The target is a bacterial glutaredoxin family protein.

Target sequence: MTGSPHITFVTRDRCSICEDLHERVLAHTKRLGIDVVTVDVDTDPALLERYGHTVPVLLRADGTVLAAGRVSTPSLLVALVAAKRSNR

Starting antibody Fv, numbered sequentially along each chain: VH: QVQLQQSGAELVRPGTSVKVSCKASGYIFNVHAMQWIKQRPGQGLEWIGVISLIINVIDYNANFKGKATLTADKSSSIVYMQLSSLTSDDSAVYFCARISYDIKKAEEYWGQGTTLTVSS VL: DVVMTQTPLSLPVSLGDQASISCSSSQSIVNRYGIEKLHWYLQKPGQSPKLLIYKASNRESGVPDRFSGSGSGTYFTLKISRVEAEDLGVYFCSQSYKRPITFGGGTKLEIK

None of these binders has been made or tested, so every structure and binding effect here is a prediction.

## Trimming three tyrosines

Do heavy-chain Y27F and Y101P, with light-chain Y33G, make a better or a worse binder? A worse one, by prediction, so the starting design remains the incumbent.

The variant has no reliable pose, but we can see what it gives up. Heavy-chain Tyr101 lies against target Val39, Thr43, Asp44 and Leu47, hydrogen-bonding to Asp44, while light-chain Tyr33 hydrogen-bonds to target Arg12. Losing those rings probably matters more than changing heavy-chain Tyr27, which only grazes the target.

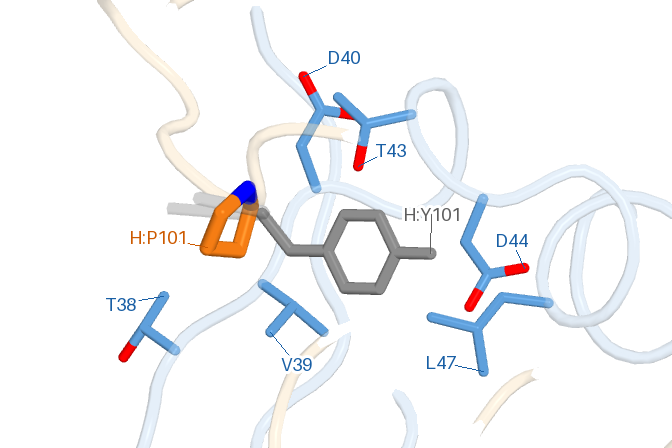
Heavy-chain Y101P near target Val39, Asp44 and Leu47, with the old side chain gray, the new one orange and target residues blue. Only one of the repeated predictions is pictured each time, with dashes for its possible hydrogen bonds; the text counts only contacts that most of the models share.

## Arginine in CDR-L1

How do heavy-chain Y27F and light-chain I35R affect binding? Negligibly, most likely, and the incumbent stays.

Light-chain Ile35 rests on target Asp13 and Arg14. Arginine forms a salt bridge with the first but sits near the positive charge of the second, so the effects may cancel. Heavy-chain Phe27 makes no lasting contact.

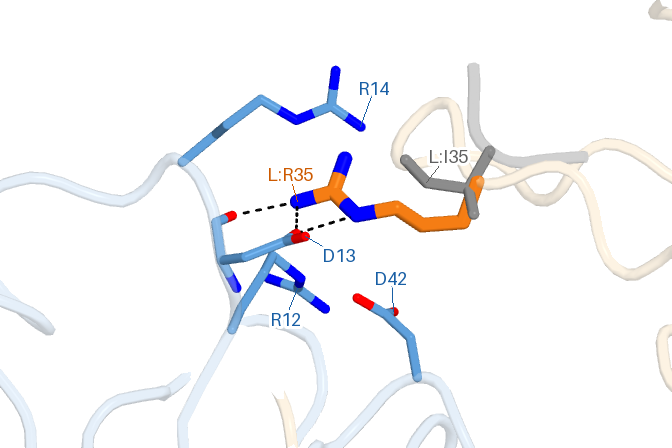
Light-chain I35R beside target Asp13 and Arg14, with the old binder laid onto the new pose.

## Two heavy-chain loops

Keep or cut heavy-chain I54L and A106R? Keep: predicted binding improves greatly, and this becomes the incumbent.

In CDR-H2, Leu54 settles onto target Val39, which isoleucine only brushed. In CDR-H3, Arg106 reaches where alanine could not, forming a salt bridge with target Asp40 and a hydrogen bond to Thr43. Heavy-chain Ile103 also gains a backbone hydrogen bond with target Thr38. Both mutations suit their surroundings, and the credit cannot be divided.

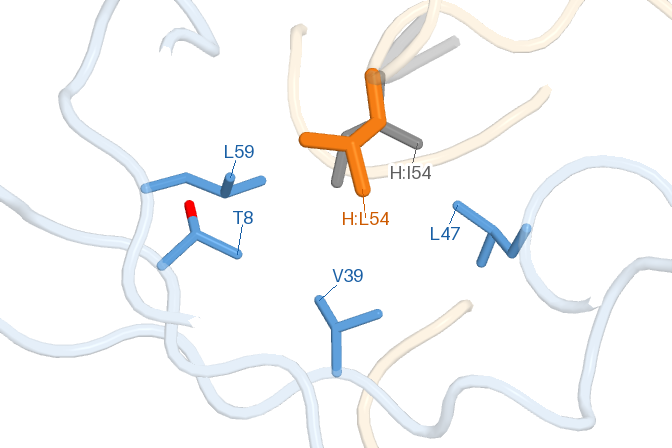
Heavy-chain I54L among target Thr8, Val39, Leu47 and Leu59.

## A charge reversal in CDR-L3

Should heavy-chain I28A and I55L, with light-chain R99E, worry or reassure us? They should worry us: predicted binding is far worse, and all are dropped.

Light-chain Arg99 forms a salt bridge with target Asp44, which glutamate would probably repel. The heavy-chain changes look milder, since Ile28 is peripheral and leucine preserves the hydrophobic character of Ile55. With no dependable pose, this remains an inference.

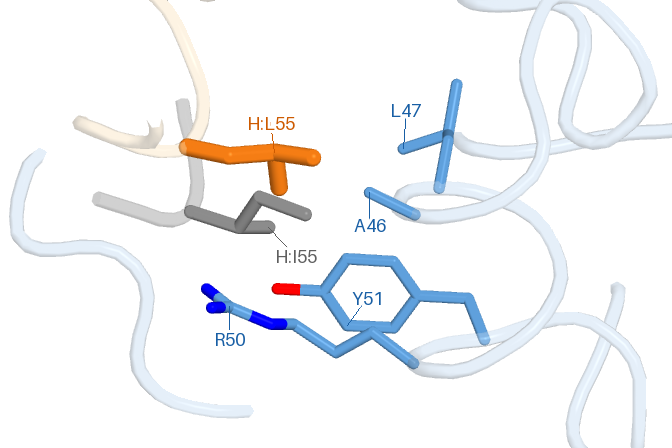
Heavy-chain I55L beside target Ala46, Leu47, Arg50 and Tyr51.

## At the margins

Is the binder better or worse with heavy-chain D102N and light-chain Y97L? Worse, in the model, so neither is kept.

Heavy-chain Asp102 only skims target Thr38, and neither replacement holds a contact. Nearby, heavy-chain Ile103 loses its backbone hydrogen bond to Thr38, so the cost may be indirect.

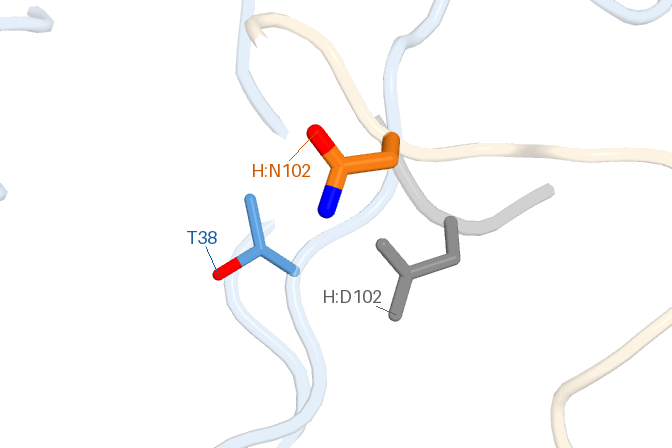
Heavy-chain D102N next to target Thr38.

## Swapping hydrophobic and polar groups

What is the impact of heavy-chain Y101L and light-chain R99F? Strongly negative, most likely, and the incumbent stands.

Heavy-chain Leu101 retains target Val39 and the backbone bond to Asp40 but loses Thr43, Asp44 and Leu47. Light-chain Phe99 still touches target Pro45, without arginine's salt bridge. Target Asp44 thus loses both polar partners, a plausible reason the pose shifts.

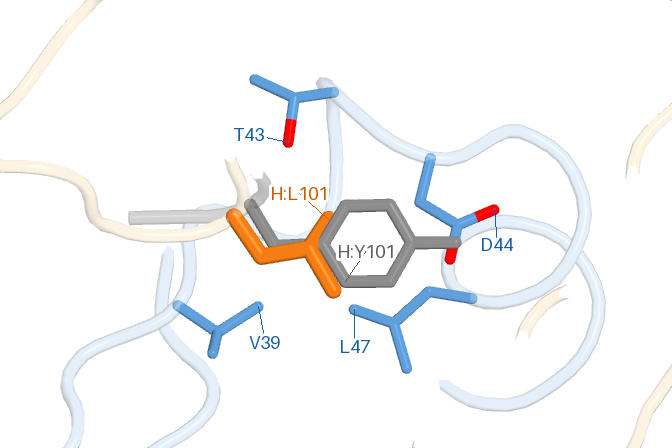
Heavy-chain Y101L near target Val39, Thr43, Asp44 and Leu47.

## Small polar side chains

What's the call on heavy-chain I55S and S100T? Cut them; computed binding falls sharply.

Heavy-chain Ile55 covers a target helix at Ala46, Leu47, Arg50 and Tyr51, and serine seems too small and polar for that job. The binder moves, and heavy-chain Tyr101 loses target Asp44. Heavy-chain position 100 has little contact either way.

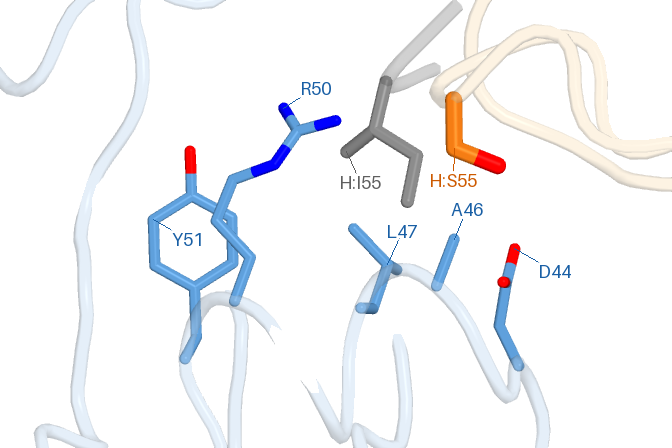
Heavy-chain I55S beside target Ala46, Leu47, Arg50 and Tyr51.

## Resizing heavy-chain contacts

Are heavy-chain I55W, Y101R and I103V cause for concern or for hope? Concern: binding is predicted to worsen greatly, so they go.

No trustworthy pose emerges. Tryptophan may crowd the target helix, arginine puts a charge near hydrophobic target Val39 and Leu47, and valine offers less surface to target Thr38 and Asp40. Any of these could contribute.

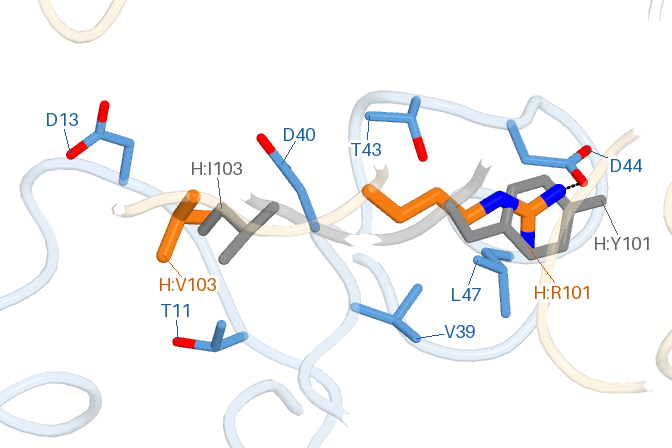
Heavy-chain Y101R and I103V near target Val39, Asp40, Asp44 and Leu47.

## Within CDR-H3

Do heavy-chain Y101P and I103L yield a better or a worse binder? A far worse one, by prediction, and the incumbent holds.

Pro101 keeps target Val39 and the backbone bond to Asp40 but, like leucine before it, gives up Thr43, Asp44 and Leu47. Leu103 trades target Thr38 for Thr11 and Arg12 as the pose shifts. The backbone bond alone seems a poor substitute for tyrosine's reach.

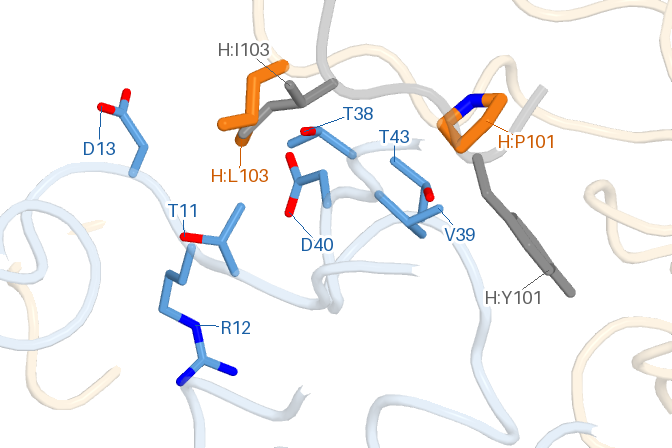
Heavy-chain Y101P and I103L near target Thr11, Arg12, Thr38, Val39 and Asp40.

## Tyrosines in CDR-L3

How do light-chain R99Y and I101Y affect binding? Positively, most likely, and this variant becomes the incumbent.

Light-chain Tyr99 gives up the salt bridge to target Asp44 but stays on Pro45, where light-chain Tyr101 joins it, making a contact isoleucine lacked. Aromatic rings often stack well on proline, which may explain the gain. Light-chain Lys37 also picks up a hydrogen bond to the backbone of target Asp42.

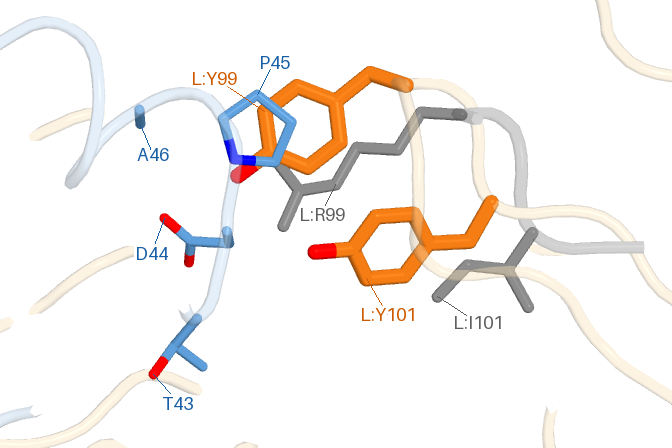
Light-chain R99Y and I101Y around target Asp44, Pro45 and Ala46.

## The margins on a new background

Keep or cut heavy-chain D102N and light-chain Y97L this time? It hardly matters: predicted binding is flat, so the incumbent stays.

Old and new residues alike only graze the target, around Thr38 and Pro45. Heavy-chain Ile103 again loses its backbone bond to target Thr38, so that loss alone cannot explain this pair's earlier penalty.

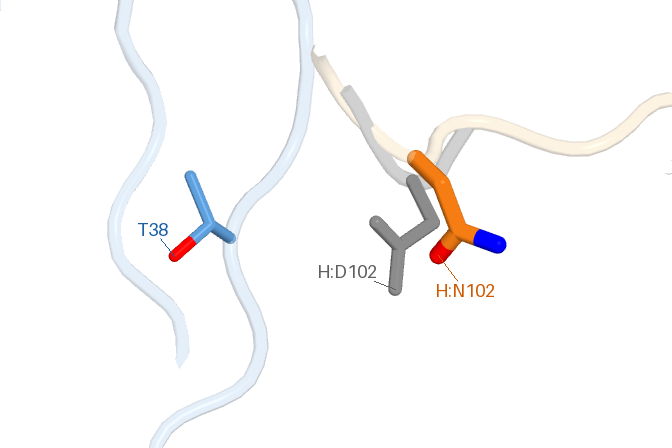
Heavy-chain D102N beside target Thr38.

## CDR-H2 and a light-chain lysine

Should we welcome or fear heavy-chain S52N and I55L with light-chain K37Y? Binding is predicted to worsen, so we leave them behind.

The mutated sites don't explain why. Heavy-chain Leu55 keeps the helix contacts, heavy-chain Asn52 barely reaches the target, and light-chain Tyr37 preserves the bond to target Asp42. Elsewhere, hydrogen bonds to target Thr38 and Arg12 disappear.

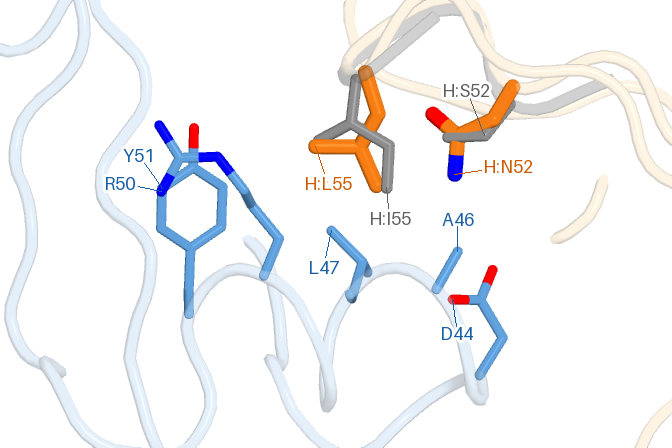
Heavy-chain I55L and S52N near target Asp44, Ala46, Leu47 and Arg50.

## Light-chain charges and rings

Do light-chain R32I, Y33E and Y99V make the binder better or worse? Much worse, in the model, and none is kept.

Ile32 removes a positive charge near target Arg12, but Glu33 forms no salt bridge there and loses tyrosine's hydrogen bond. Val99 still meets target Pro45, though without a ring. The pose shifts, pulling heavy-chain Leu54 off target Val39, so the damage may extend across the interface.

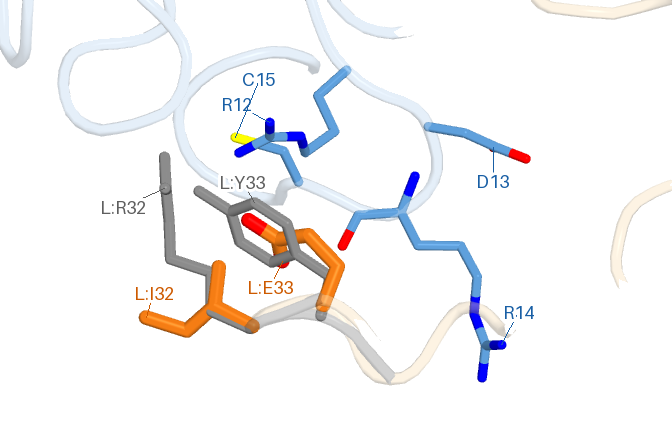
Light-chain Y33E and R32I near target Arg12, Asp13 and Arg14, with the old binder laid onto the new pose.

## CDR-H2 and a light-chain glycine

What is the effect of heavy-chain I55L and V57T with light-chain I35G? Positive, most likely, giving a new incumbent.

Heavy-chain Leu55 covers the same helix residues as isoleucine, heavy-chain Thr57 eases off target Ala46, and light-chain position 35 has no lasting contact before or after. Heavy-chain Ile103 gains target Val39, while light-chain Tyr33 loses its hydrogen bond to Arg12. These small changes don't clearly account for the gain.

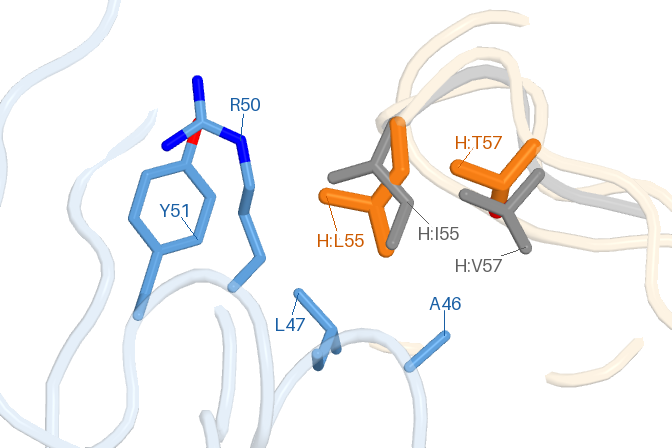
Heavy-chain I55L and V57T beside target Ala46, Leu47, Arg50 and Tyr51.

## Position 101 on both chains

What's the verdict on heavy-chain Y101V and light-chain Y101A? Cut; predicted binding drops steeply.

Heavy-chain Val101 holds only target Val39 and the Asp40 backbone bond, while light-chain Ala101 lets go of target Pro45. The pose shifts, probably because neither small side chain fills the space a ring leaves.

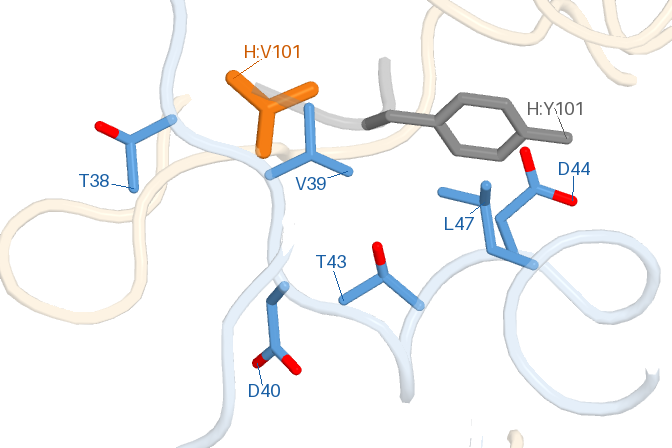
Heavy-chain Y101V near target Val39, Asp40, Asp44 and Leu47.

## Both CDR3 loops

Should heavy-chain R106I with light-chain K98E and Y99G worry or reassure us? Worry: binding is expected to weaken, and the incumbent stays.

Heavy-chain Ile106 cannot form the salt bridge to target Asp40, and light-chain Gly99 gives up tyrosine's packing on target Pro45 and Ala46. Either loss could matter, whereas light-chain position 98 only brushes Pro45 with either charge.

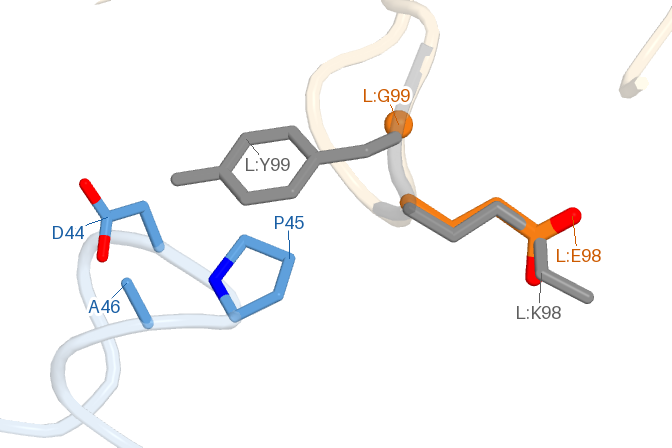
Light-chain Y99G and K98E near target Asp44, Pro45 and Ala46.

## What this target wants

The best design carries heavy-chain I54L, I55L, V57T and A106R with light-chain I35G, R99Y and I101Y. It has a confidently modelled interface and is predicted to bind far better than the start.

Final sequence: VH: QVQLQQSGAELVRPGTSVKVSCKASGYIFNVHAMQWIKQRPGQGLEWIGVISLLLNTIDYNANFKGKATLTADKSSSIVYMQLSSLTSDDSAVYFCARISYDIKKREEYWGQGTTLTVSS VL: DVVMTQTPLSLPVSLGDQASISCSSSQSIVNRYGGEKLHWYLQKPGQSPKLLIYKASNRESGVPDRFSGSGSGTYFTLKISRVEAEDLGVYFCSQSYKYPYTFGGGTKLEIK

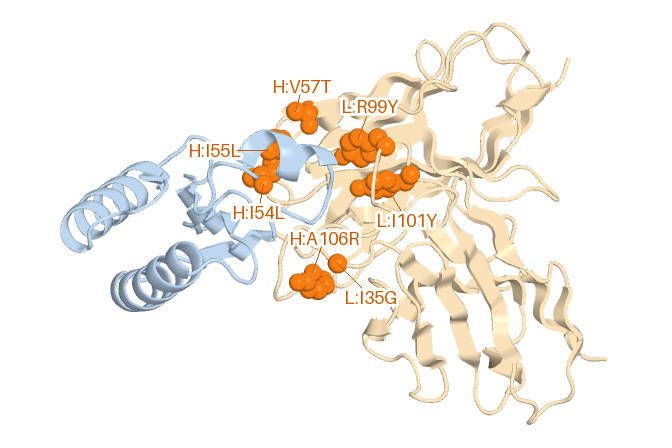
The final complex, with the target pale blue, the binder pale orange and side chains that differ from the start as orange spheres.

On the heavy chain, the predictions favor Tyr101 spanning target Val39, Thr43, Asp44 and Leu47. Every variant replacing it fares worse, though always alongside other mutations. They also favor mid-sized hydrophobic side chains: Leu54 on target Val39, leucine or isoleucine at 55 on the helix, and Ile103 along target Thr38 to Asp40. Arg106 supplies a positive partner for target Asp40.

On the light chain, they favor aromatic rings at 99 and 101 against target Pro45, with Tyr33 beside target Arg12. The salt bridge to target Asp44 appears dispensable when those rings and heavy-chain Tyr101 are present.

The predictions argue against shrinking the interface tyrosines, putting a tiny or very bulky residue at heavy-chain 55, or bringing negative charge toward target Asp44.